# Designing a minibinder against a Comatulida retinoic acid-binding protein

The target is a cellular retinoic acid-binding protein 2-like protein from Comatulida, the feather stars, or possibly one domain of it.

Target sequence: MAVNFTGKYKLCKSDNFEEYMLKMGVSENVRKTAVIMSPTCDIQQFGDNFVIRMNVPVLGVHEQKFSVGKPFNDISPTCEKRVVIVRWMGDKLVFEDVDENENKPHRVIRELMDSGDMIVKCIKDEVVCTRIFKRI

The binder is a helical miniprotein of 63 residues.

Starting sequence: NKEIEEKLDEMQKTALALAMRAFFKLIYESESKELKKILLEAQDSTLKIISELFDKLKEAVRQ

Predicted structure:
């Protein structure tokens, strides 16, 4: 039976998130604002099909709807359009930007701990951000 | 007083989130790269002002 991410999660720990946002081009005061927010995450998974909703009170909901292996349209942290593809790496979901030319590597990796809590690693170049979402 | 400081903290988070959302919507809807750049700069400046005002208020309450 494959891993199942379906559930609701709340951010409980965040390391290096401001540095990750800096590498993604987010401006200083947007970064300072983002670090004081406490998002929740709702994941619905059916096989390789996902709907992921990140909710920040007042700020709103960001939705990603995709099938593993099929590119989808998304929005960057600076409100630029981007194309993302998701692949399995063992039991981990790996999100990558589709860019053949000049962008430095950008990855987001989601995995479940034995507790059912979710680890999200956000990686841009040499910067690694780790965020832990507690299953609620 | 600690109750007032906690309320100001909640008000600050709400004000910052509202401003950030409003600017993101305008930036997303903008058709020109130059307008997007101006809106991103305005967003940053607005968030700075809001944050600084609430920081001063919270500091005054701590005194």
């Amino acid at each position: 039976m494959a891993v199942n991410f379906t559930g609701k999660y709340k951010l409980c720990k965040s390391d290096n998130f401001e540095e990750y946002m800096l590498k993604m081009g987010v401006s200083e005061n947007v970064r300072k604002t983002a670090v004081i927010m406490s998002p929740t995450c709702d994941i619905q998974q059916f096989g390789d099909n996902f709907v992921i909703r990140m909710n920040v009170p007042v700020l709103g909901v960001h939705e990603q709807k995709f099938s593993v292996g099929k590119p989808f349209n998304d929005i960057s942290p600076t409100c630029e359009k981007r194309v993302v593809i998701v692949r399995w790496m063992g039991d981990k979901l790996v999100f990558e930007d589709v860019d053949e030319n000049e962008n430095k590597p950008h990855r987001v990796i989601r995995e479940l701990m034995d507790s059912g809590d979710m680890i999200v690693k956000c990686i841009k170049d040499e910067v690694v951000c780790t965020r832990i979402f507690k299953r609620i | 007083n600690k109750e007032i400081e906690e309320k100001l903290d909640e008000m600050q988070k709400t004000a910052l989130a509202l401003a950030m959302r409003a600017f993101f919507k305008l930036i997303y809807e903008s058709e020109s790269k130059e307008l997007k750049k101006i809106l991103l700069e305005a967003q940053d400046s607005t968030l700075k002002i809001i944050s600084e005002l609430f920081d001063k208020l919270k500091e005054a309450v701590r005194q």

The target's site includes helical residues E28, N29, V30, T33 and I36, strand residues L59, I75 and C79, and loop residues S27, M37, P57, V58 and T78. Every structure and binding outcome here is a computed estimate, not a measurement.

Each trial mutates the best binder so far, called the incumbent, and is compared with it.

## Trial 1: Positions 24 and 44

Do F to G at position 24 and D to Y at position 44 leave predicted binding better or worse?

Result: Far worse. In the incumbent, F24 in the first helix rests against target C79. D44, in the second helix, hydrogen-bonds to target S27 and N29 and to the backbone of E28 and N29. The variant cannot be placed reliably, so its contacts are unknown. Glycine removes a hydrophobic side chain and tyrosine replaces a compact carboxylate with a bulky ring; either could be responsible.

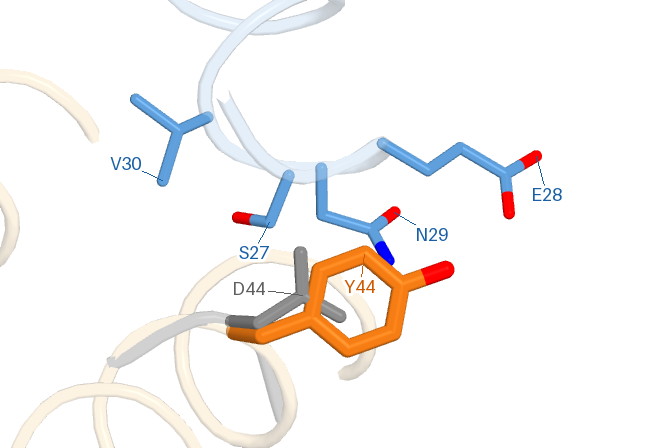
D to Y at position 44, overlaid on the incumbent's pose near target S27, E28, N29 and V30, with the old side chain gray, the new one orange and target residues blue. The close-ups each come from a single predicted structure, whose polar contacts are dashed; the text counts only contacts that most of the models share.

## Trial 2: Position 14

Is the variant with T to Y at position 14 predicted to out-bind the incumbent?

Result: No, it roughly ties. In the first helix, T14 only grazes target V58, whereas tyrosine lies against it. Binder L16 also settles onto target T33. The added contact brings no clear benefit, perhaps because position 14 is peripheral.

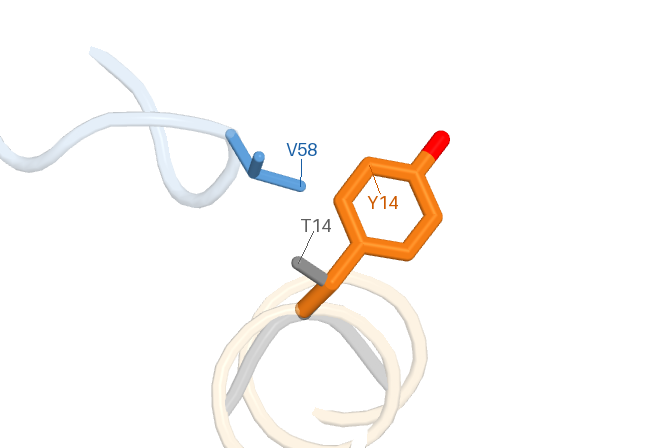
T to Y at position 14, with target V58.

## Trial 3: Position 16

With T replacing L at position 16, does the binder retain less predicted affinity?

Result: Yes, far less. L16, in the first helix, brushes target T33 and I36. Threonine packs against T33, and binder M20 gains target V30 and M37, but binder A17 loses target L59. Threonine is more polar and less comfortable in a helix than leucine, which may outweigh the new contacts.

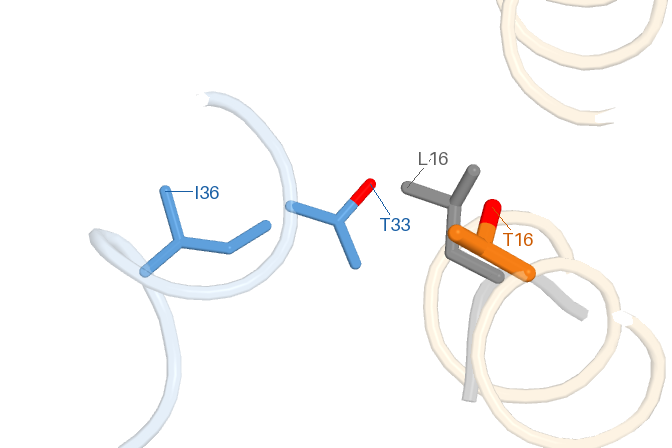
L to T at position 16, with target T33 and I36.

## Trial 4: Positions 36 and 47

Do K to H at position 36 and L to N at position 47 disrupt the modelled association?

Result: No, it is essentially unaffected. Both lie in the second helix. Binder K36 skims target C79, while histidine packs there and hydrogen-bonds to the backbone of target T78. Binder L47 covers target N29 and V30; asparagine keeps N29, gives up V30 and hydrogen-bonds to target T33. Polar gains may offset lost hydrophobic contact, though the pair cannot be separated.

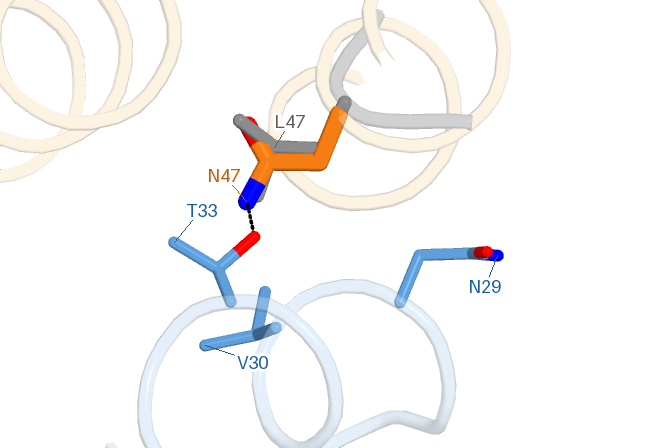
L to N at position 47, with target N29, V30 and T33.

## Trial 5: Positions 16 and 44

Do L to M at position 16 and D to E at position 44 make a weaker predicted binder?

Result: Yes, a much weaker one. Methionine packs against target T33. Glutamate keeps hydrogen bonds to target S27 and N29, but loses the one to the backbone of target E28 and sits near that residue's negative charge. Repulsion is a plausible cause, although the methionine may contribute too.

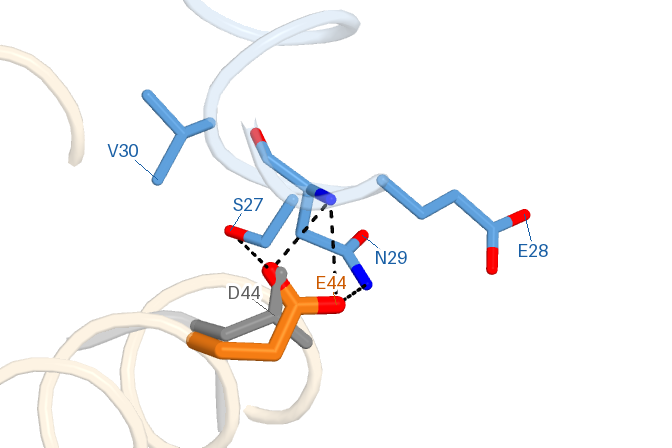
D to E at position 44, with target S27, E28, N29 and V30.

## Trial 6: Positions 24 and 47

Is binding expected to be better or worse with F to M at position 24 and L to Y at position 47?

Result: Far worse. Methionine still meets target C79, and tyrosine keeps leucine's partners, target N29 and V30, while adding T33. These contacts do not explain the drop, and neither mutation can be singled out.

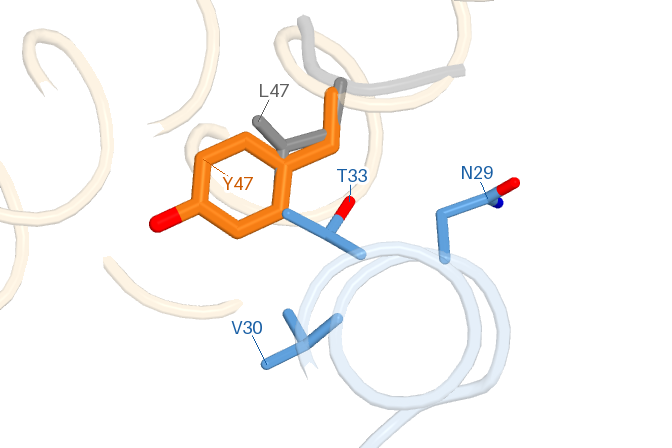
L to Y at position 47, with target N29, V30 and T33.

## Trial 7: Positions 13 and 16

Can K to Q at position 13 with L to I at position 16 beat the incumbent's predicted binding?

Result: No, the pair falls far short. Binder K13 lightly touches target I36 and M37, but glutamine makes no lasting contact. Isoleucine only grazes target T33. Binder A17, L18 and M20 lose contact with target L59, V58 and T33, respectively, suggesting that one or both mutations unseat this stretch of the first helix.

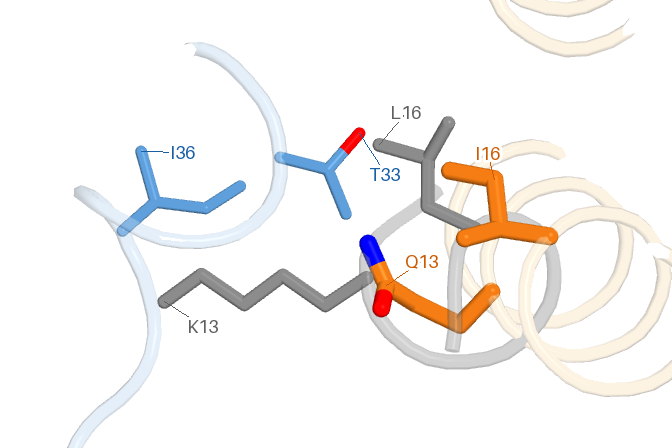
L to I at position 16 and K to Q at position 13, with target T33 and I36.

## Trial 8: Positions 14 and 51

Does the variant with T to I at position 14 and S to N at position 51 retain less computed affinity?

Result: No, about the same. Isoleucine, like threonine, only skims target V58. Position 51, in the second helix, has no persistent target contact with either side chain. Both positions appear to lie outside the core interface.

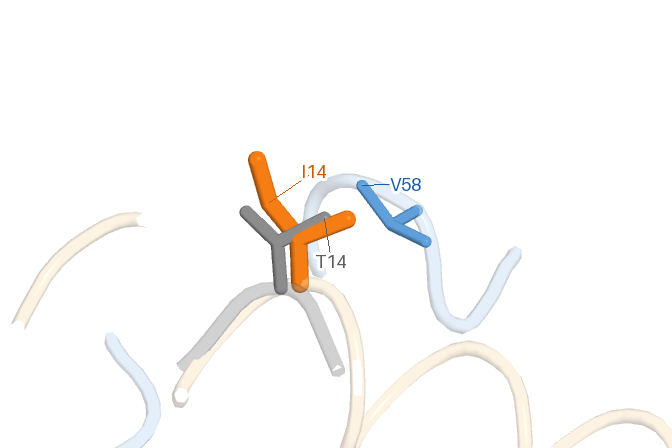
T to I at position 14, with target V58.

## Trial 9: Position 21

Does R to F at position 21 disrupt the predicted association?

Result: Yes, it weakens it. In the first helix, R21 lies against target L59. Phenylalanine keeps that contact and adds target V56, but its neighbors rearrange. Binder L18 gains target L59 and binder M20 trades L59 for V30, while binder A17 loses target V58 and binder D44 loses its hydrogen bond to the target E28 backbone. The rigid ring may shift the binder where flexible arginine fits.

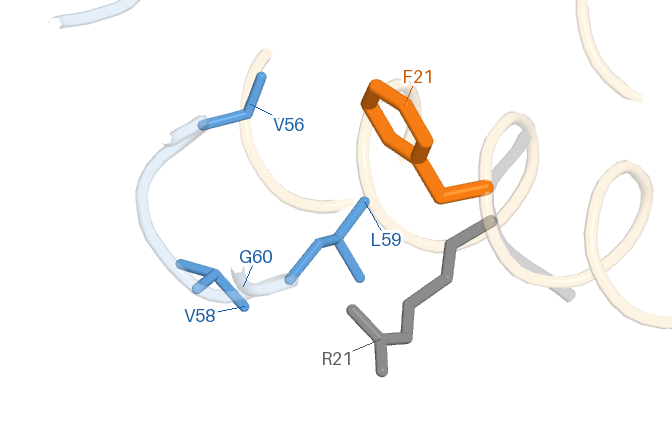
R to F at position 21, with target V56, V58, L59 and G60.

## Trial 10: Position 16

Is L to Y at position 16 expected to make a weaker binder?

Result: Yes, a weaker one. Tyrosine packs against target T33 and I36, which leucine only brushes, and binder F24 gains target L59. The contacts do not account for the loss. With both threonine and tyrosine faring worse, leucine's shape and nonpolar character may matter more than closer contact.

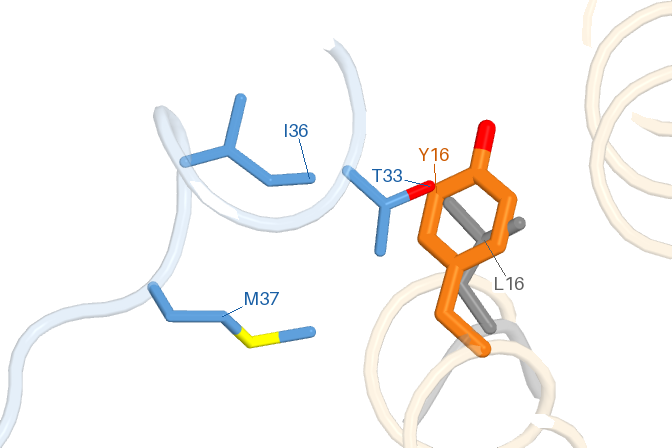
L to Y at position 16, with target T33, I36 and M37.

## Trial 11: Positions 28 and 40

Do Y to M at position 28 and L to H at position 40 leave modelled binding better or worse?

Result: Better, and the variant becomes the incumbent. Binder Y28, in the first helix, contacts target I75; flexible methionine reaches both I75 and C79. Binder L40, in the second helix, hardly meets target T78, whereas histidine packs against it and hydrogen-bonds to its backbone. Binder L16 and F24 also gain target T33 and L59, respectively. Both mutations look chemically suitable, but neither is tested alone.

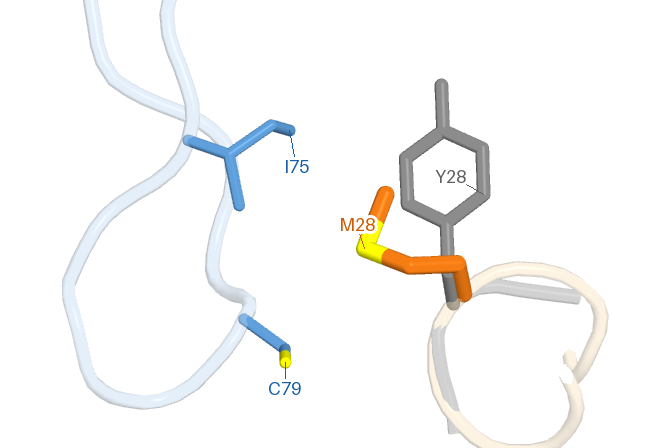
Y to M at position 28, with target I75 and C79.

## Trial 12: Position 29

Can the variant with E to A at position 29 out-bind the new incumbent in the prediction?

Result: No, the two are about level. Neither glutamate nor alanine at this first-helix position holds a contact with the target, which probably explains why removing the charge matters little.

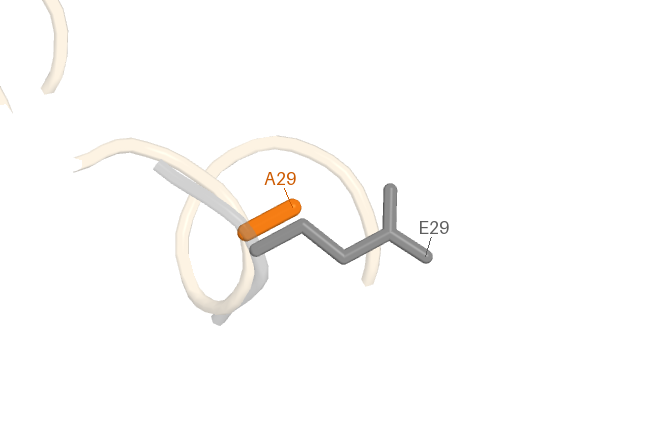
E to A at position 29, with no target residue near enough to be drawn.

## Trial 13: Positions 36 and 44

With K to S at position 36 and D to G at position 44, does the binder retain less predicted affinity?

Result: Yes, far less. Serine gives up lysine's faint contact with target C79. Glycine loses all of aspartate's hydrogen bonds and only skims target N29. Binder H40 also loses its bond to the target T78 backbone, and binder L16 leaves target T33. Losing aspartate is the likelier cause, though it is not isolated.

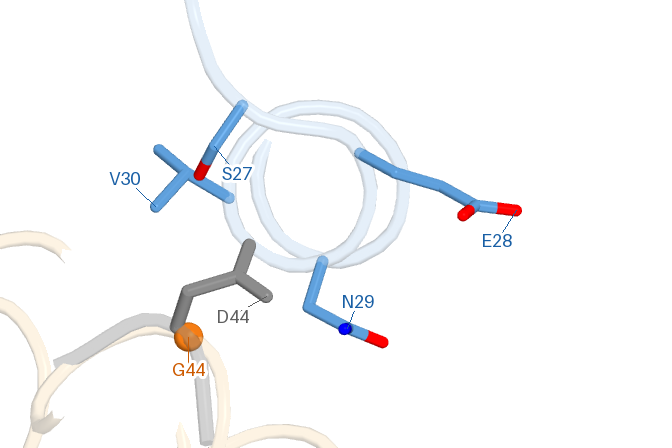
D to G at position 44, with target S27, E28, N29 and V30.

## Trial 14: Positions 17 and 24

Do A to Y at position 17 and F to Y at position 24 disrupt the computed association?

Result: Yes, severely. Binder A17, in the first helix, sits against target V58 and L59. Tyrosine there leaves V58, spreads over target M37, V56, L59 and G60, and hydrogen-bonds to the G60 backbone. Binder Y24 keeps target C79 but trades L59 for I75. Binder L18 loses target V58, and binder R21 loses a hydrogen bond to that residue's backbone. Bulk at position 17 may push the helix off V58, though the other tyrosine could share the blame.

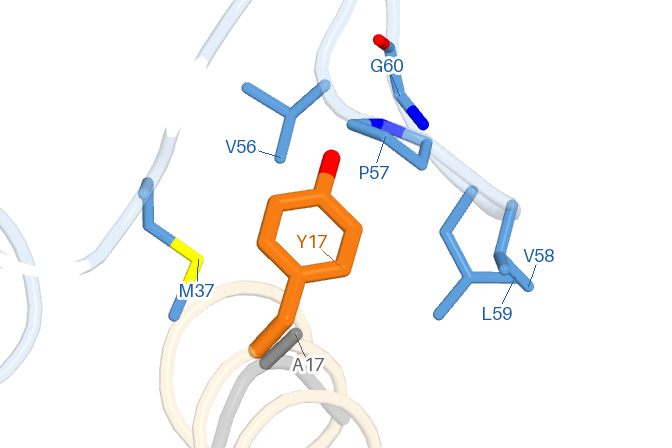
A to Y at position 17, with target M37, V56, P57, V58, L59 and G60.

## Trial 15: Position 24

Does F to I at position 24 make a weaker predicted binder?

Result: Not weaker but stronger, so this variant becomes the incumbent. Phenylalanine touches target L59 and C79, while isoleucine keeps only C79. Contacts alone do not explain the gain; a compact, branched hydrophobic side chain may simply fit better here.

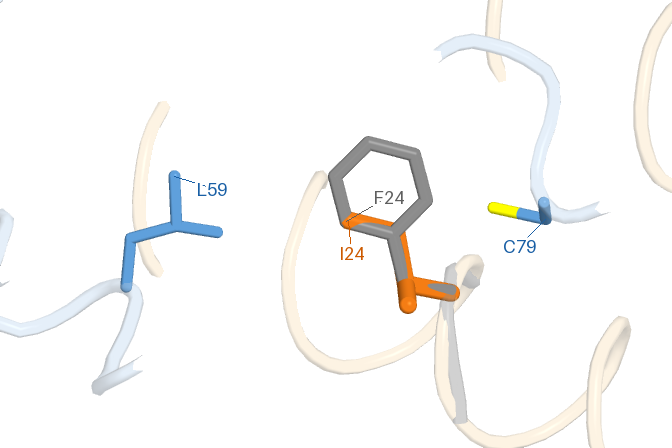
F to I at position 24, with target L59 and C79.

## Trial 16: Positions 24 and 28

Do I to W at position 24 and M to V at position 28 leave predicted binding better or worse?

Result: Worse. Tryptophan still meets target C79, and valine keeps target I75 and C79. Binder T14 gains target V58, but binder L16 loses target T33 and binder D44 loses its bond to the target E28 backbone. A larger ring beside a shorter neighbor may tilt the binder, with either mutation contributing.

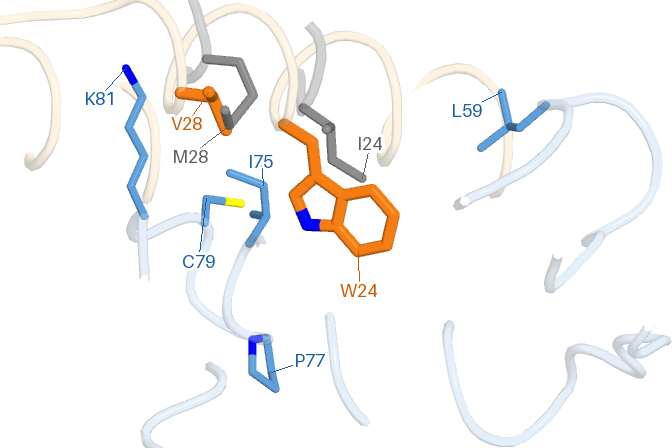
M to V at position 28 and I to W at position 24, with target L59, I75, P77, C79 and K81.

## What this target wants from a binder

The best design comes from trial 15. It carries F to I at position 24, Y to M at position 28 and L to H at position 40. Its interface is modelled with confidence, and it is predicted to bind better than the starting design.

Final sequence: NKEIEEKLDEMQKTALALAMRAFIKLIMESESKELKKILHEAQDSTLKIISELFDKLKEAVRQ

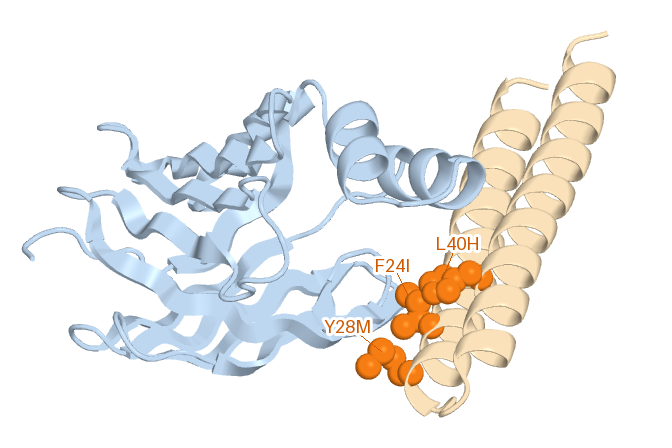
The final complex, with the target pale blue, the binder pale orange and side chains that differ from the start shown as orange spheres.

Along the binder's first helix, the predictions favor mostly nonpolar side chains of moderate size: L16 and M20 against target T33, a small A17 and L18 against target V58, and I24, I27 and M28 around target C79, with M28 also reaching target I75. Binder R21 lies along target L59 and hydrogen-bonds to the V58 backbone.

On the second helix, they favor short polar side chains that can reach the target's backbone: H40 at target T78, and D44 at target S27, E28 and N29. Every variant replacing D44 fares far worse, though each carries a second mutation. Binder Q43, L47 and K48 complete the patch over target N29 and V30.

Binder positions 14, 29 and 51 appear tolerant of the changes tried. The predictions argue against replacing L16, placing a ring at position 21 and, less certainly, adding bulk at 17 or 24 or a longer acid at 44. Extra contact alone does not reliably improve predicted binding.